Tuning a minibinder against SoxS

The binder in this study covers a mixed patch on the regulatory protein SoxS from Hyphomicrobium. Helices, loops and a short stretch of strand make up this surface, where aromatic rings and prolines lie among polar and charged side chains. The binder has 76 residues and meets the patch with two helices.

Target sequence: MLLPVLLPVRSADAAEVLMFVRPGCSWCELWRKEIGPIYPKTPEGRLAPLHELDIGSAPATLKLKSPLVYTPTFVVVSENQEVGRVTGYPGPDFFWSLLSRVLLDVPRDEP

Starting binder: ESAEDLERELEKAYREFLKVMEEFHREQDAASSGRSGNREEIRKLEKRLEKLRKRLQKLYKRYAARSGAADADDDG

Here is the predicted structure of the unmutated complex.
């Protein structure tokens, strides 16, 4: 009897957000203070869970549309491919607007 | 009509914010790599980014008020 190891049937998370940071990034710290605590509780955060990565540690399998230059940069990823990104942190309200706009391009139609 | 103008202005301001952010990071990287960084330039860029961020928030709030008030069936 093979039990799936505590595997919920993930809809293969339609997307995730990779937040690229670096040490000493004050705008990254501001995002963490203003958005970080609430992010996982929002519809956007549930649709696309966020993971922080150092800007120098982008996975080799990740297909980016352009180089990572700025921090923070929020890359929306689906199937190891960039759907779009939010570059910088332009403030809380506009951040959500930009992120929601990118999330519309996620191919999250039913499998 | 203001919603379309606000959206266009918001995008223009965001592009400027990104342009200044690029310059800011470039100056920071130069300072970190041991070149004589332009500390005054970094501070000026940081202040400019803060002003642009505040402008973006104000523009977005005006845009959202225009669009949010039509939460029901404004444009279809």
């Amino acid at each position: 009897m093979l039990l799936p190891v505590l595997l919920p049937v993930r809809s293969a998370d339609a997307a995730e957000v990779l937040m690229f940071v670096r040490p000493g990034c004050s705008w990254c710290e501001l995002w963490r203070k203003e958005i970080g605590p609430i992010y996982p509780k929002t519809p956007e955060g549930r649709l696309a869970p966020l993971h922080e990565l150092d800007i120098g540690s982008a996975p080799a399998t990740l297909k980016l549309k352009s180089p990572l230059v700025y921090t923070p940069t929020f890359v929306v990823v689906s199937e190891n491919q960039e759907v779009g990104r939010v570059t910088g942190y332009p403030g809380p309200d506009f951040f959500w607007s930009l992120l929601s706009r990118v999330l519309l391009d996620v191919p999250r139609d039913e499998p | 009509e203001s919603a379309e103008d606000l959206e266009r202005e918001l995008e223009k301001a965001y592009r400027e914010f990104l342009k200044v952010m690029e310059e800011f990071h470039r100056e920071q990287d130069a300072a970190s790599s041991g070149r004589s960084g332009n500390r005054e330039e970094i501070r000026k860029l940081e202040k400019r980014l803060e002003k642009l961020r505040k402008r973006l928030q104000k523009l977005y709030k005006r845009y959202a008020a225009r669009s949010g008030a039509a939460d029901a069936d404004d444009d279809g």

Each variant makes one or two swaps in the incumbent, the best design so far, and is compared with it. Swaps always name binder residues. All structures and effects on binding are computed, and none has been tested in the lab.

1. What does M21->D do in the first helix? It is expected to hurt binding, so the starting design remains the incumbent. Methionine rests against the target's W27 and Y70, whereas the aspartate variant cannot be placed on the target with confidence. A short, charged side chain is probably a poor substitute for a flexible, greasy one beside these rings.

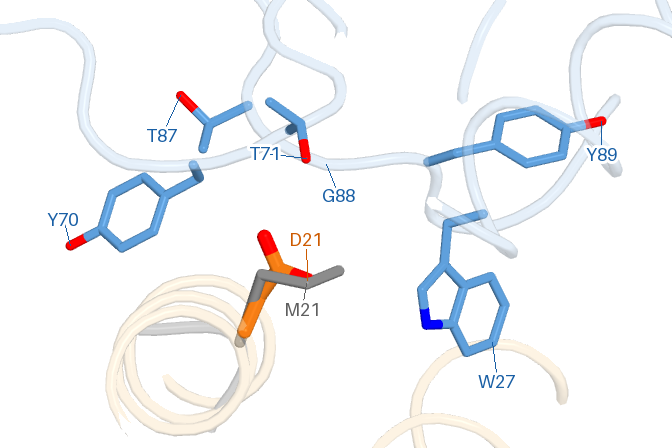
M21->D laid onto the earlier pose, with the old side chain gray, the new one orange and target residues, including W27 and Y70, blue. The close-ups each come from a single predicted structure, whose polar contacts are dashed; only those that persist from model to model count as bonds in the text.

2. How does R53->D fare in the second helix? The variant is predicted to bind more weakly and is dropped. Arginine lies against the target's W27 and P90 and forms a salt bridge with its E34. No reliable pose emerges with aspartate, which would plausibly turn that attraction into repulsion.

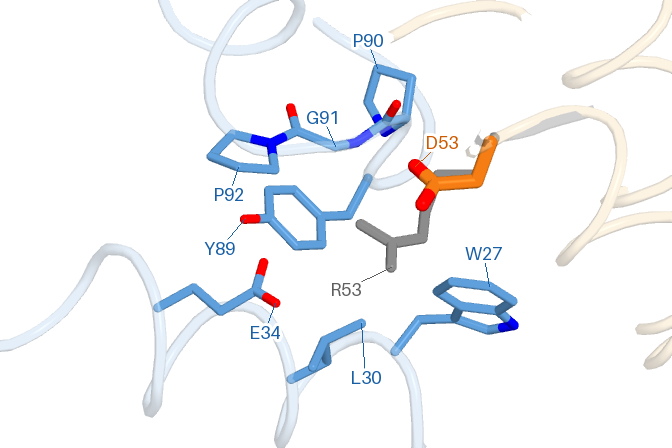
R53->D laid onto the earlier pose, near target W27, E34 and P90.

3. What comes of E22->R + Y60->F? Predicted binding is about the same, and the incumbent stays. On the first helix, the new arginine still touches the target's Y70 but loses the hydrogen bond that glutamate makes to it. On the second, phenylalanine keeps tyrosine's contacts with target D93, F94 and S97.

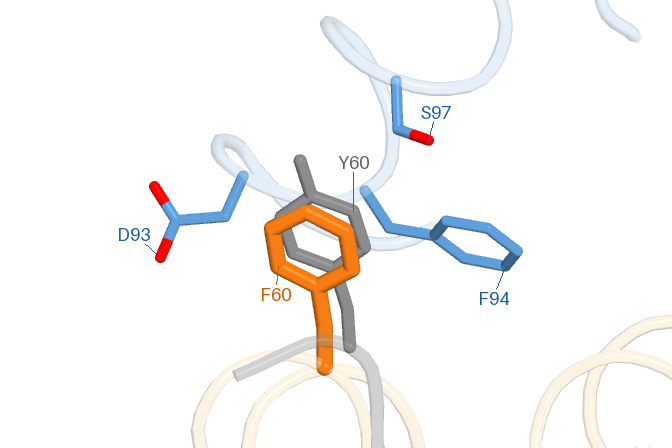
The Y60->F swap of this pair, with target D93, F94 and S97.

4. And Y60->F alone? The calculation has no real preference, so tyrosine remains. Either ring meets the target's D93, F94 and S97, suggesting that the hydroxyl adds little. Comparison with the previous variant implies that E22->R is roughly neutral there too.

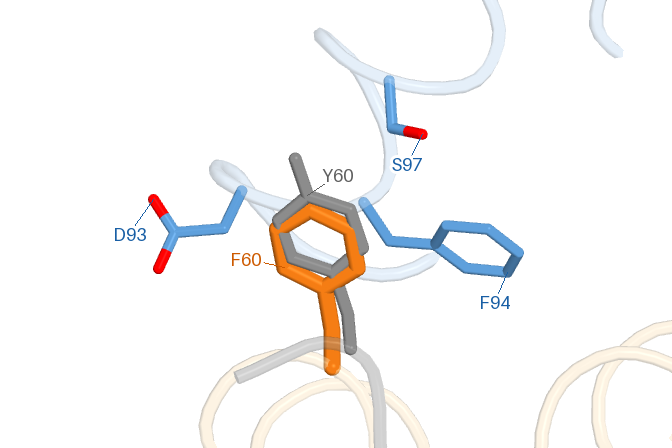
Y60->F beside target D93, F94 and S97.

5. Does L56->I matter? It is expected to enhance affinity, and the variant becomes the incumbent. Leucine reaches from the second helix to the target's P90 and F94, while isoleucine contacts only F94 in this model. Branching closer to the backbone may fit the space better, but the contacts do not explain the gain.

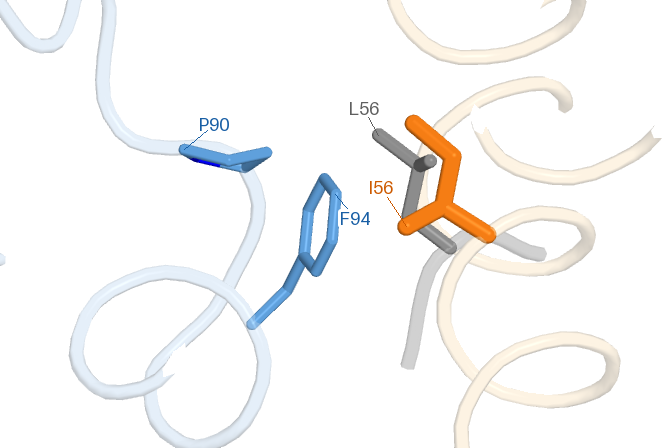
L56->I with target P90 and F94.

6. What happens with E7->I + L10->F, early in the first helix? The pair is strongly disfavored by the calculation and is discarded. In the incumbent, E7 forms a salt bridge with the target's R101, and L10 leans on the target's F94. The variant has no dependable pose. Lost charge pairing or crowding by the larger ring could be responsible, and the two cannot be separated here.

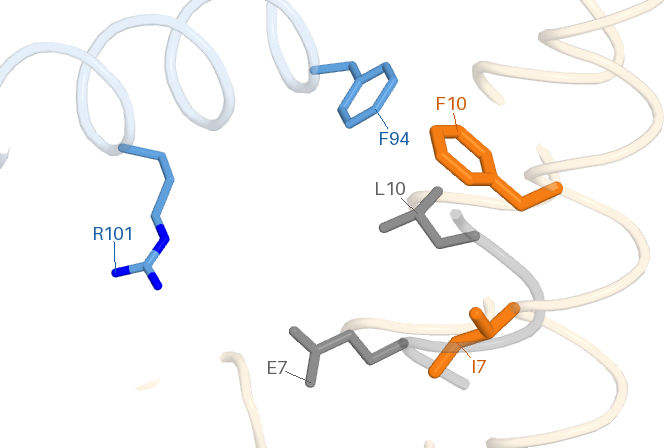
E7->I + L10->F with target F94 and R101.

7. How about F17->V + M21->V, midway along that helix? This variant is much less likely to bind, by the model, and the incumbent stands. Beforehand, F17 sits against the target's P90, while M21 only grazes target Y70, T71 and G88. Afterward, the binder's placement is uncertain. Valines have less reach and are poorer helix formers, either of which might matter, but neither swap can be singled out.

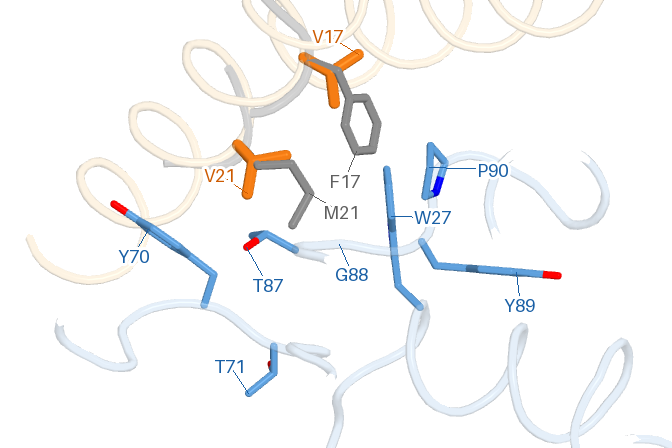
F17->V + M21->V laid onto the earlier pose, near target W27, Y70, T71, G88 and P90.

8. What is the effect of Y60->D? It is expected to reduce affinity and is not kept. Tyrosine covers the target's D93, F94 and S97, but the model finds no convincing arrangement with aspartate. Since phenylalanine is tolerated, the likely problems are the missing ring and a negative charge close to target D93.

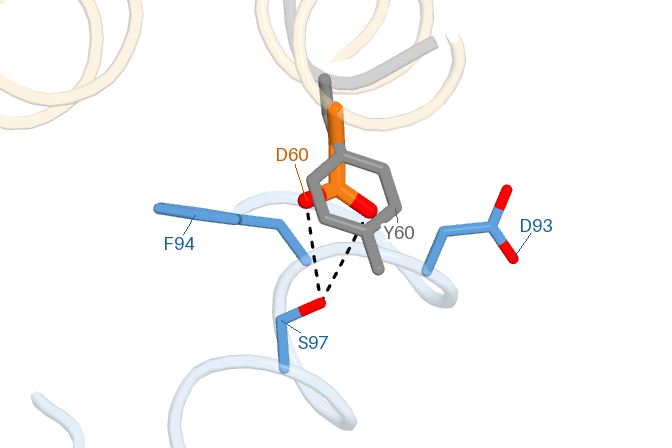
Y60->D with target D93, F94 and S97.

9. Where does L10->P lead? Predicted affinity is essentially unchanged, so leucine stays. Proline preserves the contact with the target's F94, and elsewhere the binder's E46 gains a hydrogen bond to target S26. Proline usually disrupts a helix because it lacks a backbone amide hydrogen, and the contacts do not clearly explain why it is tolerated here.

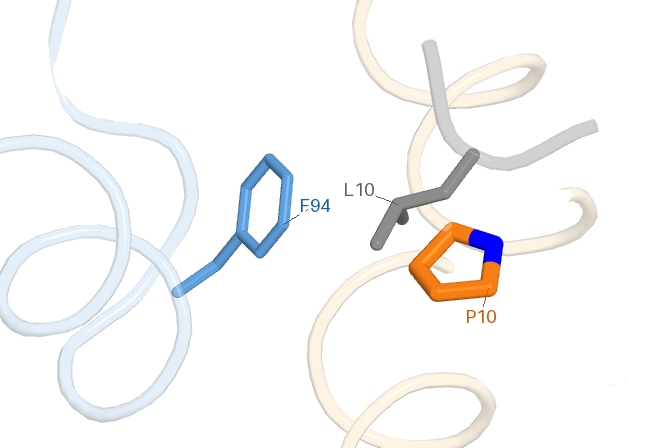
L10->P next to target F94.

10. What does R53->K change? The variant is predicted to bind much more tightly and takes over as the incumbent. In the preceding incumbent, arginine touches the target's W27, P90 and G91 but lacks the salt bridge to its E34 seen at the start. Lysine keeps those contacts, adds target L30 and restores the bridge. Its slimmer chain may fit the nonpolar surface better while bringing its charge to the acid.

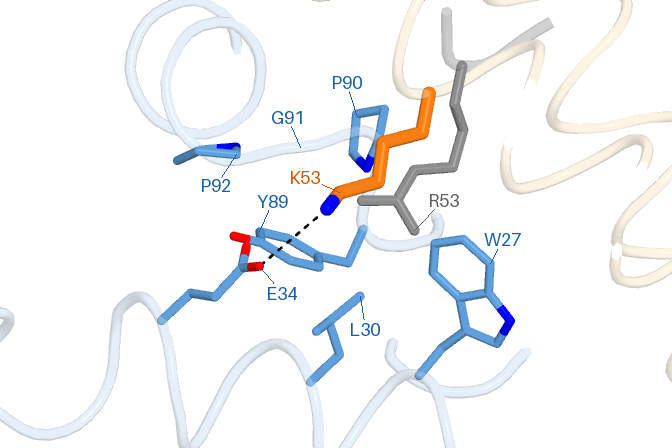
R53->K among target W27, L30, E34, P90 and G91.

11. How does E22->R + K53->Y compare? It is expected to hurt binding badly and is set aside. The binder's new arginine retains both contact and a hydrogen bond with target Y70. Tyrosine adds contacts with the target's Y89 and P92 but trades the salt bridge to its E34 for a hydrogen bond. Elsewhere, binder D29 loses a salt bridge to target R22, and binder Q57 parts from target P92. Because E22->R appears neutral earlier, suspicion falls on tyrosine, though this pair does not isolate it.

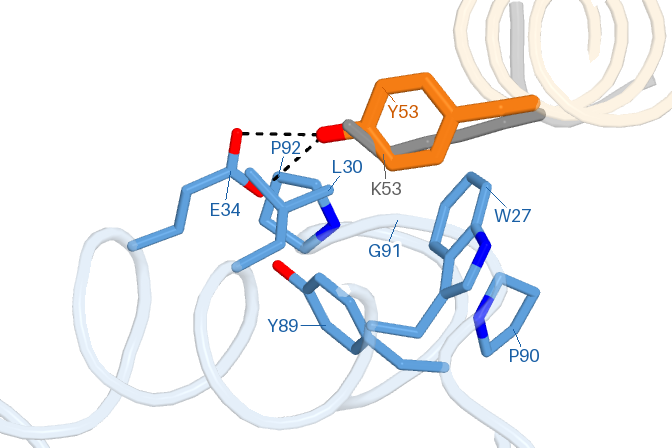
The K53->Y swap among target W27, L30, E34, Y89 and P92.

12. What follows from F24->Y + E50->L, one swap on each helix? The calculation favors the pair, and both enter the incumbent. F24 only brushes the target's S26 and W27, whereas tyrosine hydrogen-bonds to the serine and settles against the tryptophan. E50 scarcely reaches that same tryptophan, while leucine gives it a nonpolar partner. Binder Q57 also gains a hydrogen bond to the backbone of target D93. Better enclosure of the tryptophan is a plausible reason, but the credit belongs to the pair.

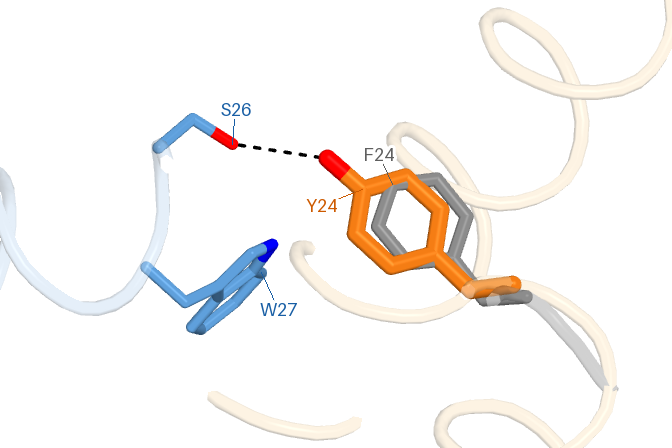
The F24->Y swap with target S26 and W27.

13. Does L50->M make a difference? Binding is expected to stay about level, and leucine is retained. Both side chains lie against the target's W27, so this spot seems to accept either a branched or an unbranched hydrophobic group.

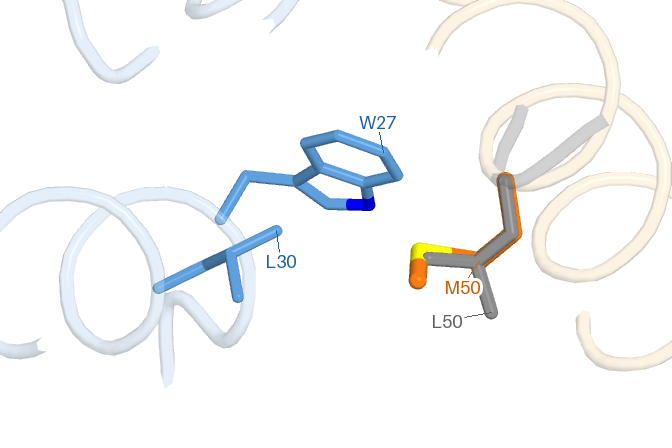
L50->M near target W27 and L30.

14. What about L49->A, one position earlier? By the model, the variant is about as likely to bind as the incumbent, which stays. Alanine still touches the target's W27 despite its smaller size, suggesting that leucine's extra bulk contributes little here.

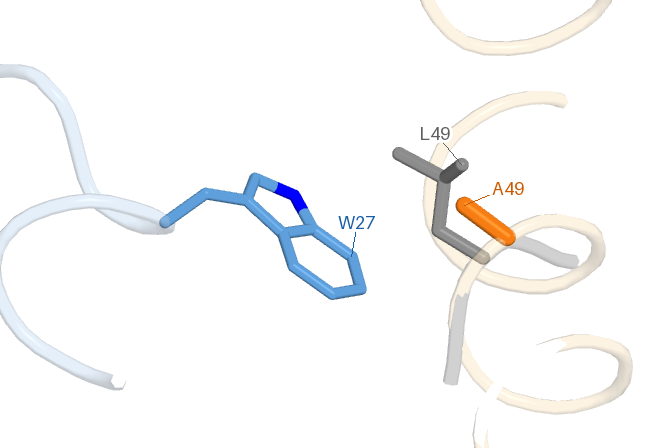
L49->A beside target W27.

15. How does K53->R + Y60->E turn out? It is predicted to bind far more weakly and is not carried forward. Arginine keeps lysine's contacts, including the salt bridge to target E34, and adds target P90. Glutamate still meets the target's D93 and F94 but no longer its S97. Binder Y24 loses its hydrogen bond to target S26, and binder Q57 loses both its contact with target P92 and its bond to the backbone of target D93. Earlier variants give reason to suspect both swaps, and the salt bridge alone is evidently not enough.

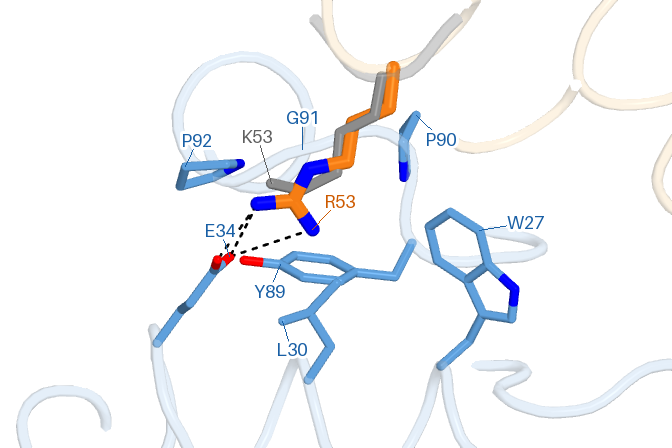
The K53->R swap among target W27, L30, E34, P90 and G91.

16. What does K53->F do? It is expected to reduce affinity sharply, so lysine stays. Phenylalanine keeps the contacts with target W27, L30 and G91 and adds Y89 and P90, but it cannot pair with the target's E34. Hydrogen bonds from binder E22, Y24 and H25 to target Y70, S26 and T71, respectively, also disappear. Broader nonpolar contact apparently cannot make up for these polar losses.

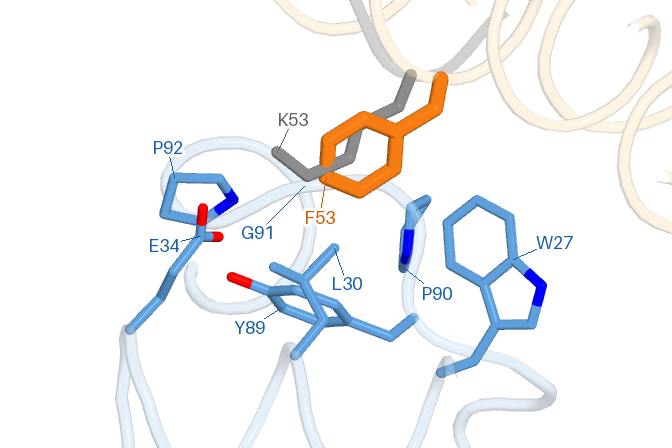
K53->F among target W27, L30, E34, Y89 and P90.

The best design overall carries F24->Y + E50->L + R53->K + L56->I. It is predicted to bind much more tightly than the starting design, and its interface is modeled with confidence.

Final binder: ESAEDLERELEKAYREFLKVMEEYHREQDAASSGRSGNREEIRKLEKRLLKLKKRIQKLYKRYAARSGAADADDDG

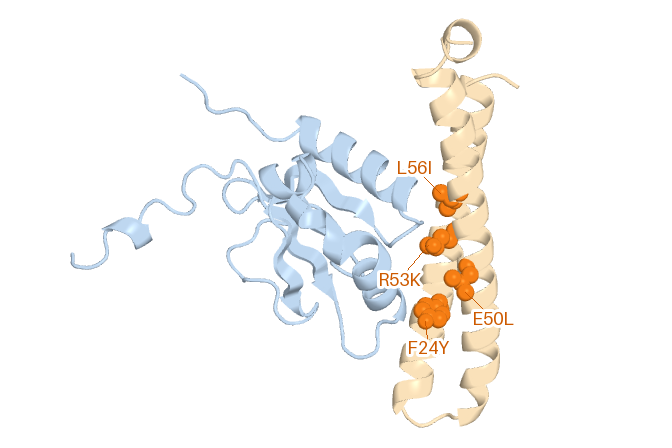
The whole final complex, with the target pale blue, the binder pale orange and the side chains that differ from the start as orange spheres.

For this target, the predictions favor nonpolar cover over its W27, P90 and F94, supported by matched polar groups. In the final model, binder F17, M21, Y24, L49, L50 and K53 surround the tryptophan, while binder L10, Y14, I56 and Y60 gather around the phenylalanine. Binder Y14, E22, Y24, H25 and Q57 hydrogen-bond to target T87, Y70, S26, T71 and D93, respectively, and binder D29 pairs with target R22.

The clearest computed preference is for lysine at binder position 53, where a slender, positively charged side chain reaches the target's E34. The calculation also favors isoleucine at 56, an aromatic ring at 60, and tyrosine at 24 together with leucine or methionine at 50, while position 49 tolerates alanine. It argues against aspartate at 21, 53 or 60, an aromatic ring at 53, paired valines at 17 and 21, and E7->I + L10->F.